The target is a Gfo/Idh/MocA-like oxidoreductase N-terminal domain-containing protein from Planctomycetota. Its sequence, which may represent one domain of the protein, is: MSKGKLKTAILGLNDRGRLLLEAAGRVDCFQIHAVADKDANLAESIAGECGCAAYDDYRQLVIQNDLDCLLVAEAMHSCEEYVRVAMKKGFNVLKLPPGARDFEEAAEFVRLGEEQDIQFAIANPSRFAQSFLALRRFLDEGRIEDVFLITAFCNTGGHEPPGWQGDPRLAGGGVLIHDCYRMIDQIVSNFGMPEQVYSLSTNKARDKQQRLYLTEDTSVVTMKFSGAAIGNLIASRRAGIGPAQESLRLYGQERTLVVNDKELILCDGLGRQIEHLRSDDSRQLCMSEMLKDFARSVLSPEQNRLCSSGRENLTDMAVIESAYLSARTGFPEEPGRILQMASLTAEEQASA

The site lies mainly on helices and loops toward the target's C-terminus, where nonpolar patches alternate with charged side chains. The design work starts from an 82-residue minibinder: PDYSEKGLKRAIKNAPADAAIRQLHRALKIASKKTKDLAILKKIFRLKKVLVSAFDIPDDKAKRAVLRKALKEIAKVQRRVN

Predicted starting complex, target first:
């Protein structure tokens, strides 16, 4: 495109925010106009490297600029007001997951983005990883059939979460919504919304500082899908030794498939490898491909459908909400019932 | 268990508070199966969230006050779905 570049700012320069900035710099559609972080020295240092403006006040970033895009890496409890202002000003928004603290907040952001006719994306870069693209292709080609069991494991490897994640009013939840969101997204995007969710959670696994957290550090989520498949997700900050691990396993009638960000392995019924696909994609490359998709949807929305829209991610949030309700009440919950609230919300707004 | 307004009121008064919360939640689940009205379903969802947050209220008197307030709205829902 020979048109001007998308005037873009980054809100939040933590580790993930800096990766997002670096990835955005590799996409020629973006002009990095400003960066913001509450640490003024960090913001100034990074702005100097990028040749852009620095802000230590998120309100000033959003109010003083007329942006095309805002890329949000900050925690929702610190920035939700400014994300709303950005949307009302017509900025297209991409947010690192979770997009909100709970389902109702997510639905409000989605509604606001639709009312303002802007693109609102939730960053799921694993959707662009070659191993997960291959998973989608293998499913479409019937390379694994009659999947009856789906298992997922998400262990954070003992990384200490920020202290605010221990408070559900700030965080919405714990390990499930913050550390394992992308695994929920992979299950939902490949197999659809489960009809029923039942879960158990605990906050009693010790962290290395022996702090009491009010949010879950461990969750076991069971899912029933339409058709015959059932599945689970085991999410824990403390259930392992060594580095962080994530895996998704599919069990079909004659074959088994294992996938993560780095590889896909297809096995026969005796456990012998039929295929092994390795992905050398860097996280930065997956984020850059995700950002190209976002930019195309902003530049030409009628020709380019956003891969990971906020609306699509409401299904993920409905599953997460169902898991949290189930863990507290002891009843199975139905994500479809929760997701219907987003449709009602749109209809109520249209009729007011 | 009695899921009528009268039965739920007795549970709030006499049962352990957390058991009363579960009984109120069960009453909402029953009501949700009786309707397809999206406005009523949205109200039920919000009431479920109120009940779940009530588990975390440490003061028993404050907890039961929240349950009594929720019961008034649950009873309205029950009348609308019957």
């Amino acid at each position: 495109m020979s048109k001007g570049k998308l005037k873009t700012a980054i809100l939040g320069l933590n580790d993930r925010g800096r990766l997002l900035l670096e990835a955005a710099g590799r996409v020629d559609c973006f002009q990095i106009h400003a960066v913001a972080d509450k640490d003024a020295n960090l913001a100034e240092s990074i702005a100097g490297e990028c040749g852009c403006a620095a802000y230590d006040d998120y309100r000033q970033l959003v109010i003083q600029n007329d942006l095309d895009c805002l890329l949000v890496a900050e925690a929702m409890h610190s920035c939700e007001e400014y994300v709303r202002v950005a949307m009302k000003k017509g900025f297209n928004v991409l947010k690192l997951p979770p997009g909100a603290r709970d389902f109702e907040e997510a639905a409000e952001f989605v509604r606001l983005g639709e009312e303002q006719d802007i693109q609102f994306a939730i960053a799921n870069p694993s959707r662009f990883a070659q191993s997960f693209l291959a998973l989608r292709r293998f499913l479409d080609e019937g390379r694994i059939e009659d999947v009856f069991l789906i298992t997922a494991f998400c262990n954070t490897g003992g990384h200490e979460p920020p202290g605010w994640q221990g408070d559900p009013r700030l965080a919405g939840g714990g390990v499930l919504i913050h550390d394992c969101y992308r695994m929920i997204d992979q299950i939902v995007s490949n197999f659809g919304m489960p009809e029923q969710v039942y879960s158990l959670s605990t906050n009693k696994a010790r962290d290395k500082q022996q702090r009491l957290y009010l949010t879950e550090d461990t969750s076991v989520v069971t899912m029933k899908f339409s058709g015959a498949a059932i599945g689970n997700l085991i999410a824990s900050r403390r259930a392992g030794i060594g580095p962080a691990q994530e895996s998704l396993r599919l069990y079909g009638q004659e074959r088994t498939l294992v996938v993560n960000d780095k590889e896909l392995i297809l096995c026969d019924g005796l456990g012998r490898q039929i295929e092994h696909l390795r992905s050398d994609d860097s996280r930065q490359l997956c984020m850059s491909e995700m950002l190209k998709d976002f930019a195309r949807s902003v530049l030409s929305p009628e020709q380019n459908r956003l891969c990971s829209s906020g609306r699509e991610n409401l299904t993920d949030m409905a599953v997460i909400e169902s898991a949290y309700l189930s863990a507290r009440t002891g009843f199975p919950e139905e994500p479809g019932r929760i997701l219907q609230m987003a449709s009602l919300t749109a209809e109520e707004q249209a009729s007011a | 268990p009695d899921y009528s307004e009268k039965g739920l009121k007795r549970a709030i008064k006499n049962a352990p508070a957390d058991a009363a919360i579960r009984q109120l939640h069960r009453a909402l689940k029953i009501a949700s199966k009786k309707t397809k009205d999206l406005a009523i379903l949205k109200k039920i969802f919000r009431l479920k969230k109120v009940l779940v947050s009530a588990f975390d209220i440490p003061d028993d008197k404050a907890k039961r006050a929240v349950l009594r307030k929720a019961l008034k709205e649950i009873a309205k829902v029950q009348r609308r779905v019957n």

All structures here are computed, and every statement about binding rests on calculation rather than experiment. Initially, the binder's second helix meets target residues T329 and F331, while its third helix covers I338, M341 and L344 and forms salt bridges with D102, E104, E321, R328 and E333. Each step modifies the best design so far, called the baseline, and is judged against it.

The first step, L to P at position 38, is computed to be favorable and is kept. Leucine rests against target Q340 and L344, whereas proline retains only L344. Binder L41 takes up the contact with Q340, and binder K49 loses its packing against target E321. These contacts do not clearly explain the gain, although proline may suit this location near the start of the third helix.

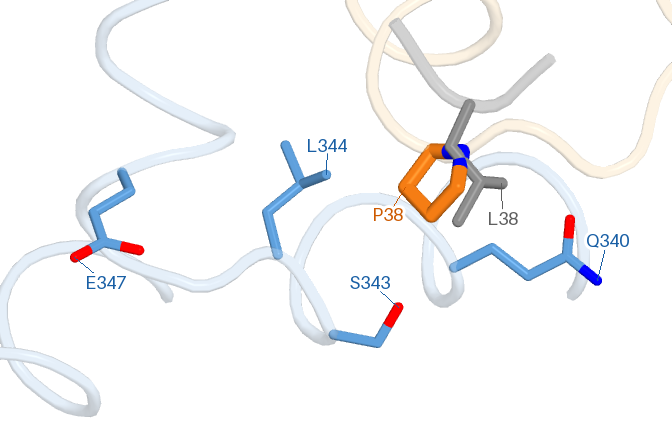
L to P at binder position 38, with the old side chain in gray, the new one in orange, and target residues including Q340 and L344 in blue. Throughout, dashed lines are the polar contacts of just the one model drawn; the description keeps to bonds found in a majority of the models.

Combining K to H at position 42 with K to Y at position 49 is computed to be strongly unfavorable. In the baseline's third helix, K42 lies against target M341 and K49 pairs with target E321. The variant cannot be placed reliably on the target. Loss of the charge pair is a plausible cause, but the two changes cannot be separated.

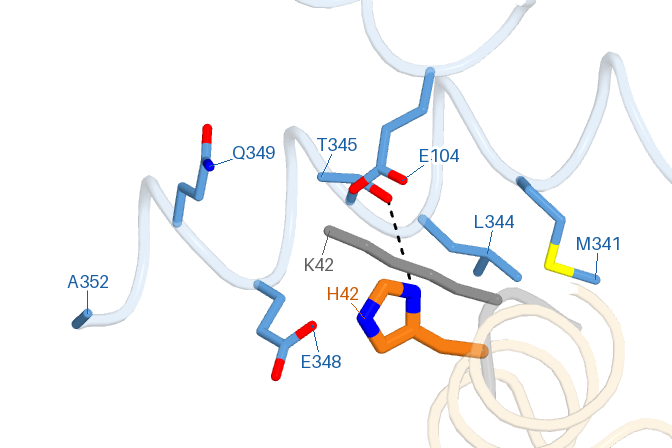
K to H at binder position 42, near target E104, M341 and L344.

The next step, L to S at position 41 with V to Q at position 52, is also computed to be highly unfavorable. These third-helix residues normally pack against target Q340 and R328, respectively, and no dependable binding arrangement emerges without them. Both replacements are polar, so either may spoil the nonpolar packing.

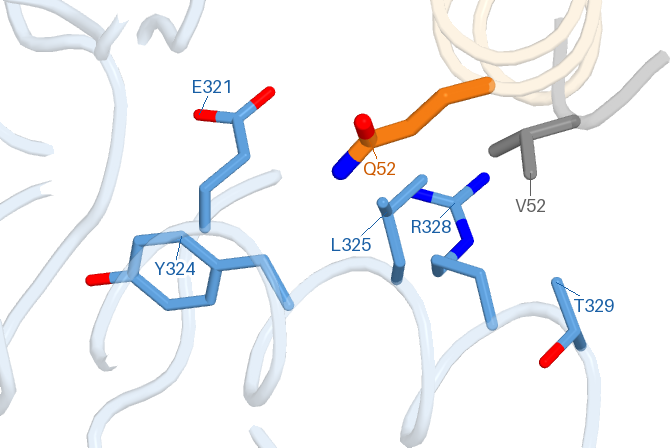
V to Q at binder position 52, near target L325, R328 and T329.

Changing R to K at position 10 and H to E at position 25 is computed to be very unfavorable. R10, in the first helix, has no persistent target contact, but H25, in the second, sits against target T329 and F331 and hydrogen-bonds to E333. The variant's placement is uncertain. Repulsion between the new glutamate and target E333 is the likelier explanation, though it is not tested alone.

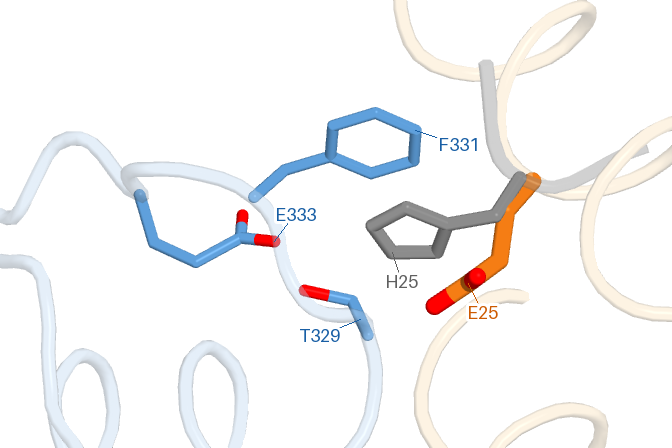
H to E at binder position 25, beside target T329, F331 and E333.

A strongly unfavorable result is computed for R to Q at position 22 with K to R at position 49. In the baseline, R22 only grazes target T329 and F331 from the second helix, while K49 forms its salt bridge with target E321. No convincing complex is predicted, so keeping a positive charge at position 49 is not enough in this combination.

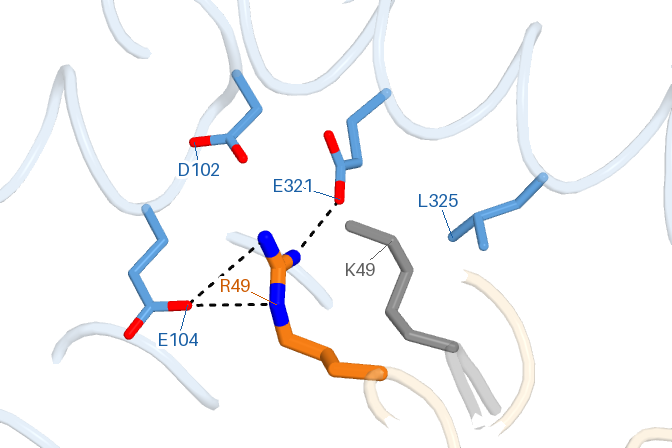
K to R at binder position 49, near target D102, E104 and E321.

Together, T to D at position 35 and R to H at position 46 are computed to be roughly neutral, and neither is kept. In the loop, the backbone hydrogen bond from T35 to target R337 gives way to a faint contact, while binder L41 gains packing on R337. In the third helix, histidine still packs against target E104 but replaces arginine's salt bridge with a hydrogen bond, which may partly compensate.

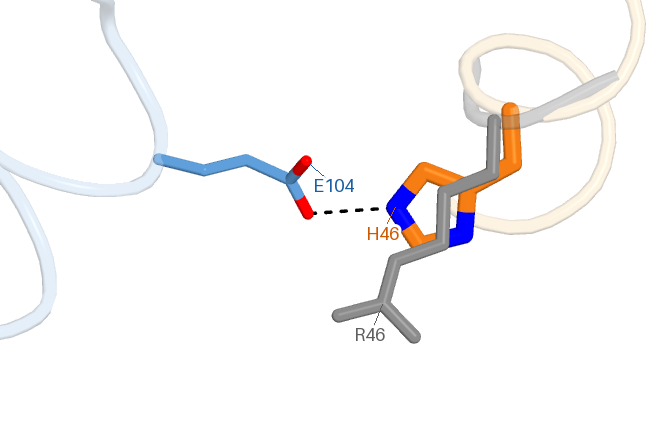
R to H at binder position 46, beside target E104.

On its own, F to I at position 45 is computed to be highly unfavorable. F45 projects from the third helix into a pocket formed by target E104, E321, L325, I338 and M341. With isoleucine, the binder finds no well-defined position, suggesting that a shorter, branched side chain cannot fill the space occupied by the ring.

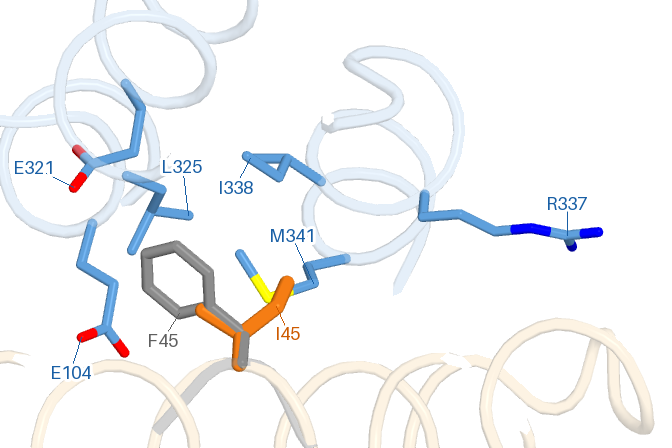
F to I at binder position 45, overlaid on the baseline pose among target L325, I338 and M341.

The change of D to Q at position 56 is likewise computed to be strongly unfavorable. D56, farther along the third helix, forms a salt bridge with target R328, and the variant has no reliable bound arrangement. Glutamine can form hydrogen bonds but is uncharged, so the charge pair appears important.

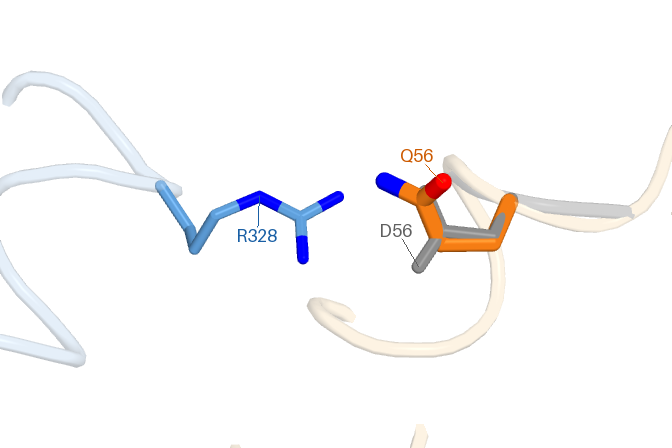
D to Q at binder position 56, overlaid on the baseline pose beside target R328.

Pairing S to L at position 32 with F to V at position 45 is computed to be very unfavorable. S32, in the second helix, only brushes target R337, whereas F45 fills the pocket beside target I338 and M341. The complex again becomes uncertain. This agrees with the isoleucine result, although leucine at position 32 may contribute.

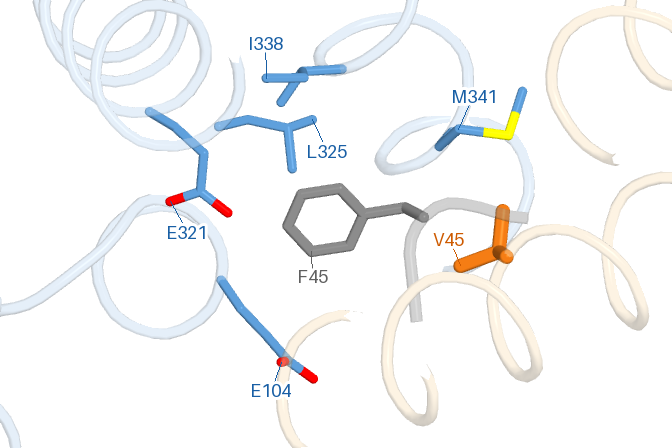
F to V at binder position 45, among target E321, L325, I338 and M341.

For R to V at position 22, the outcome is computed to be strongly unfavorable. Arginine makes only marginal contact with target T329 and F331, yet valine leaves the binder without a credible placement. The contacts do not explain so large an effect, but both variants that remove this arginine fare poorly.

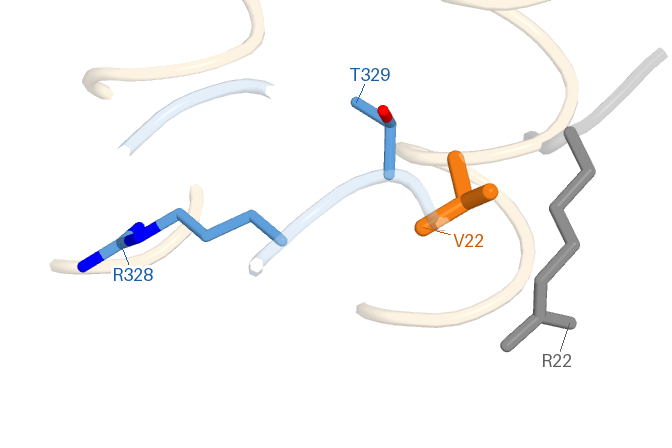
R to V at binder position 22, near target R328 and T329.

The change of K to L at position 42 is computed to be strongly favorable and joins P38 in the baseline. Where lysine packs only on target M341, leucine also reaches E104, L344, Q349 and A352. Binder R46 gains hydrogen bonds to the target backbone at Q349 and A352, and binder R22 settles against target F331. Leucine probably suits this largely nonpolar patch because it can be enclosed without burying a charge.

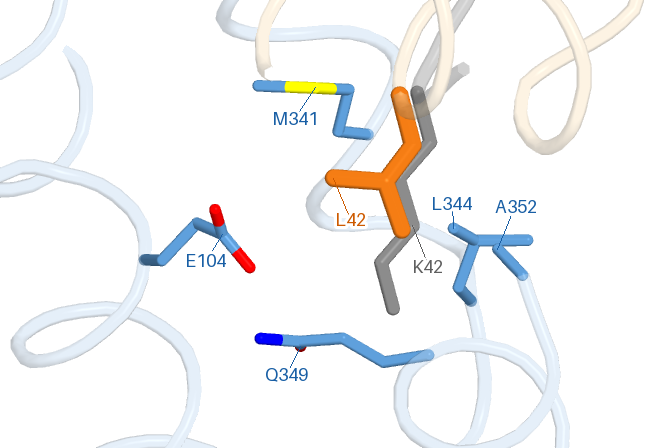
K to L at binder position 42, among target M341, L344, Q349 and A352.

In the loop, K to D at position 36 is computed to be favorable and is carried forward. Lysine scarcely reaches target Q340, whereas aspartate forms a salt bridge with target R337. The backbone of binder S32 also gains a hydrogen bond to R337, suggesting that the negative charge helps hold this arginine against the binder.

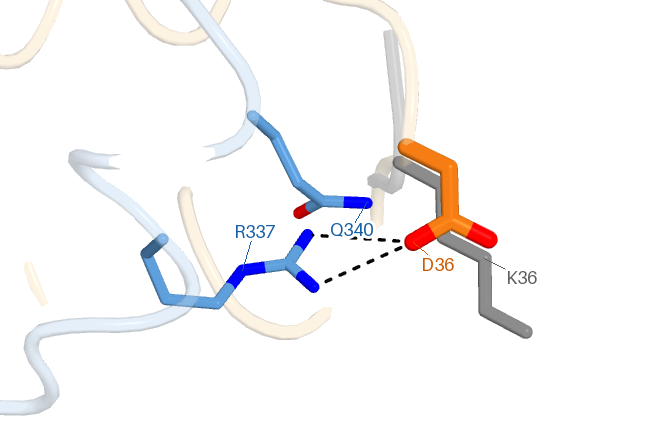
K to D at binder position 36, near target R337 and Q340.

Changing R to M at position 46 is computed to be highly unfavorable, so the baseline stands. Arginine packs and forms a salt bridge with target E104, and hydrogen-bonds to the backbone of Q349 and A352. Methionine keeps only a slight contact with E104. Binder R22 also loses its packing on target F331, as does binder L42 on target E104. Since histidine is tolerated in an earlier combination, the position seems to need a polar partner for E104.

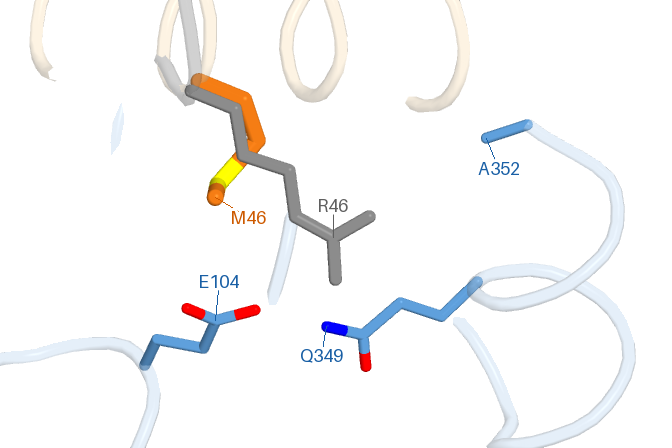
R to M at binder position 46, near target E104, Q349 and A352.

The step combining S to Q at position 32 with A to R at position 39 is computed to be favorable, and both changes are kept. Q32 preserves the backbone hydrogen bond to target R337 and adds packing against it. In the third helix, R39 rests on target L344, where alanine only skims L344 and A352. Either longer side chain could supply the gain.

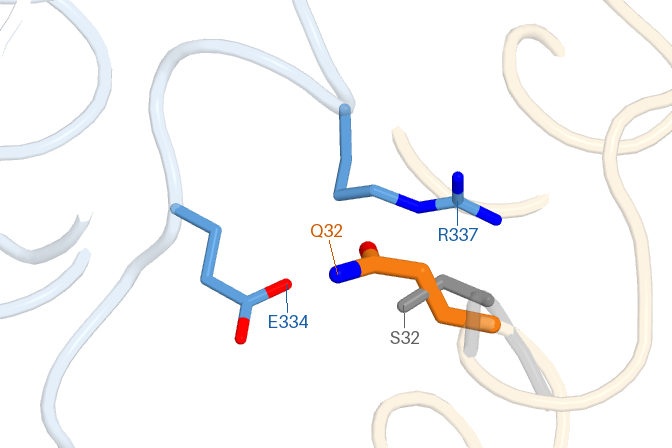
S to Q at binder position 32, near target E334 and R337.

Made together, K to L at position 29 and F to Y at position 45 are computed to be favorable and enter the baseline. L29, in the second helix, keeps lysine's packing on target F331 but gives up a hydrogen bond to the backbone of target P332. Y45 retains target E321, I338 and M341, exchanges E104 and L325 for F103, and hydrogen-bonds to E321. Binder L42 and R46 both lose packing on target E104. Adding a hydroxyl while preserving the ring may suit this partly polar pocket, but neither change can be credited alone.

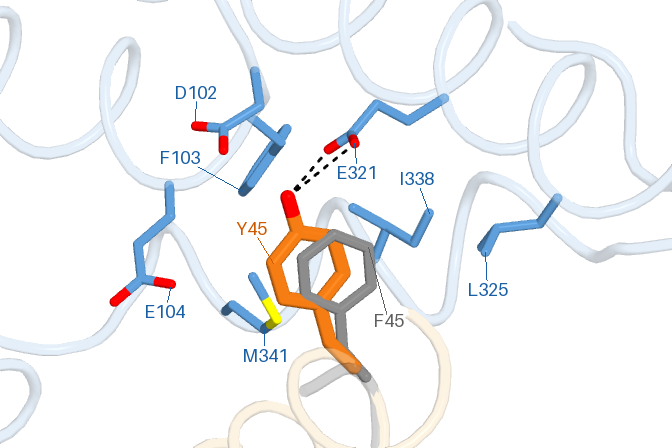
F to Y at binder position 45, among target F103, E321, I338 and M341.

The best design overall carries L29, Q32, D36, P38, R39, L42 and Y45. It is computed to be far more favorable than the start, and its interface is predicted with confidence. Its sequence is: PDYSEKGLKRAIKNAPADAAIRQLHRALLIAQKKTDDPRILLKIYRLKKVLVSAFDIPDDKAKRAVLRKALKEIAKVQRRVN

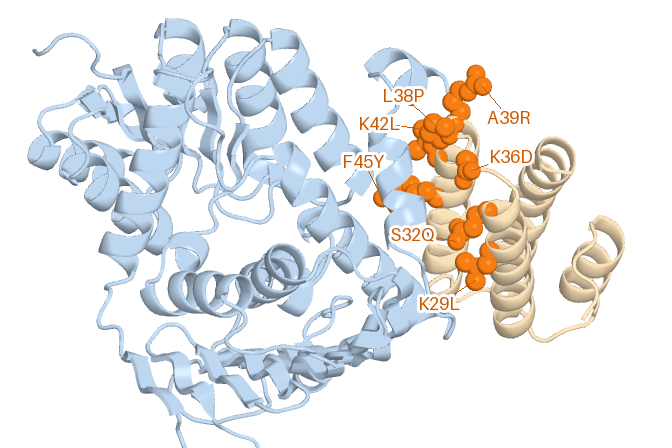
The whole final complex, with the target in pale blue, the binder in pale orange, and side chains that differ from the start as orange spheres.

Against this target, the predictions favor a binder whose third helix places an aromatic ring at position 45, against target I338 and M341, and a leucine at position 42, against target M341 and L344. Complementary charges surround this core: binder D36 pairs with target R337, R46 with E104, K49 with D102 and E321, and D56 with R328. Proline is favored at binder position 38 and arginine at 22, for less evident reasons. Support for binder H25, L29, Q32, R39, L41, K49 and V52 is less direct, because it comes from paired changes. The predictions argue against branched aliphatic residues at positions 22 and 45, a nonpolar residue at 46, loss of the negative charge at 56 and, more tentatively, an acidic side chain facing target E333.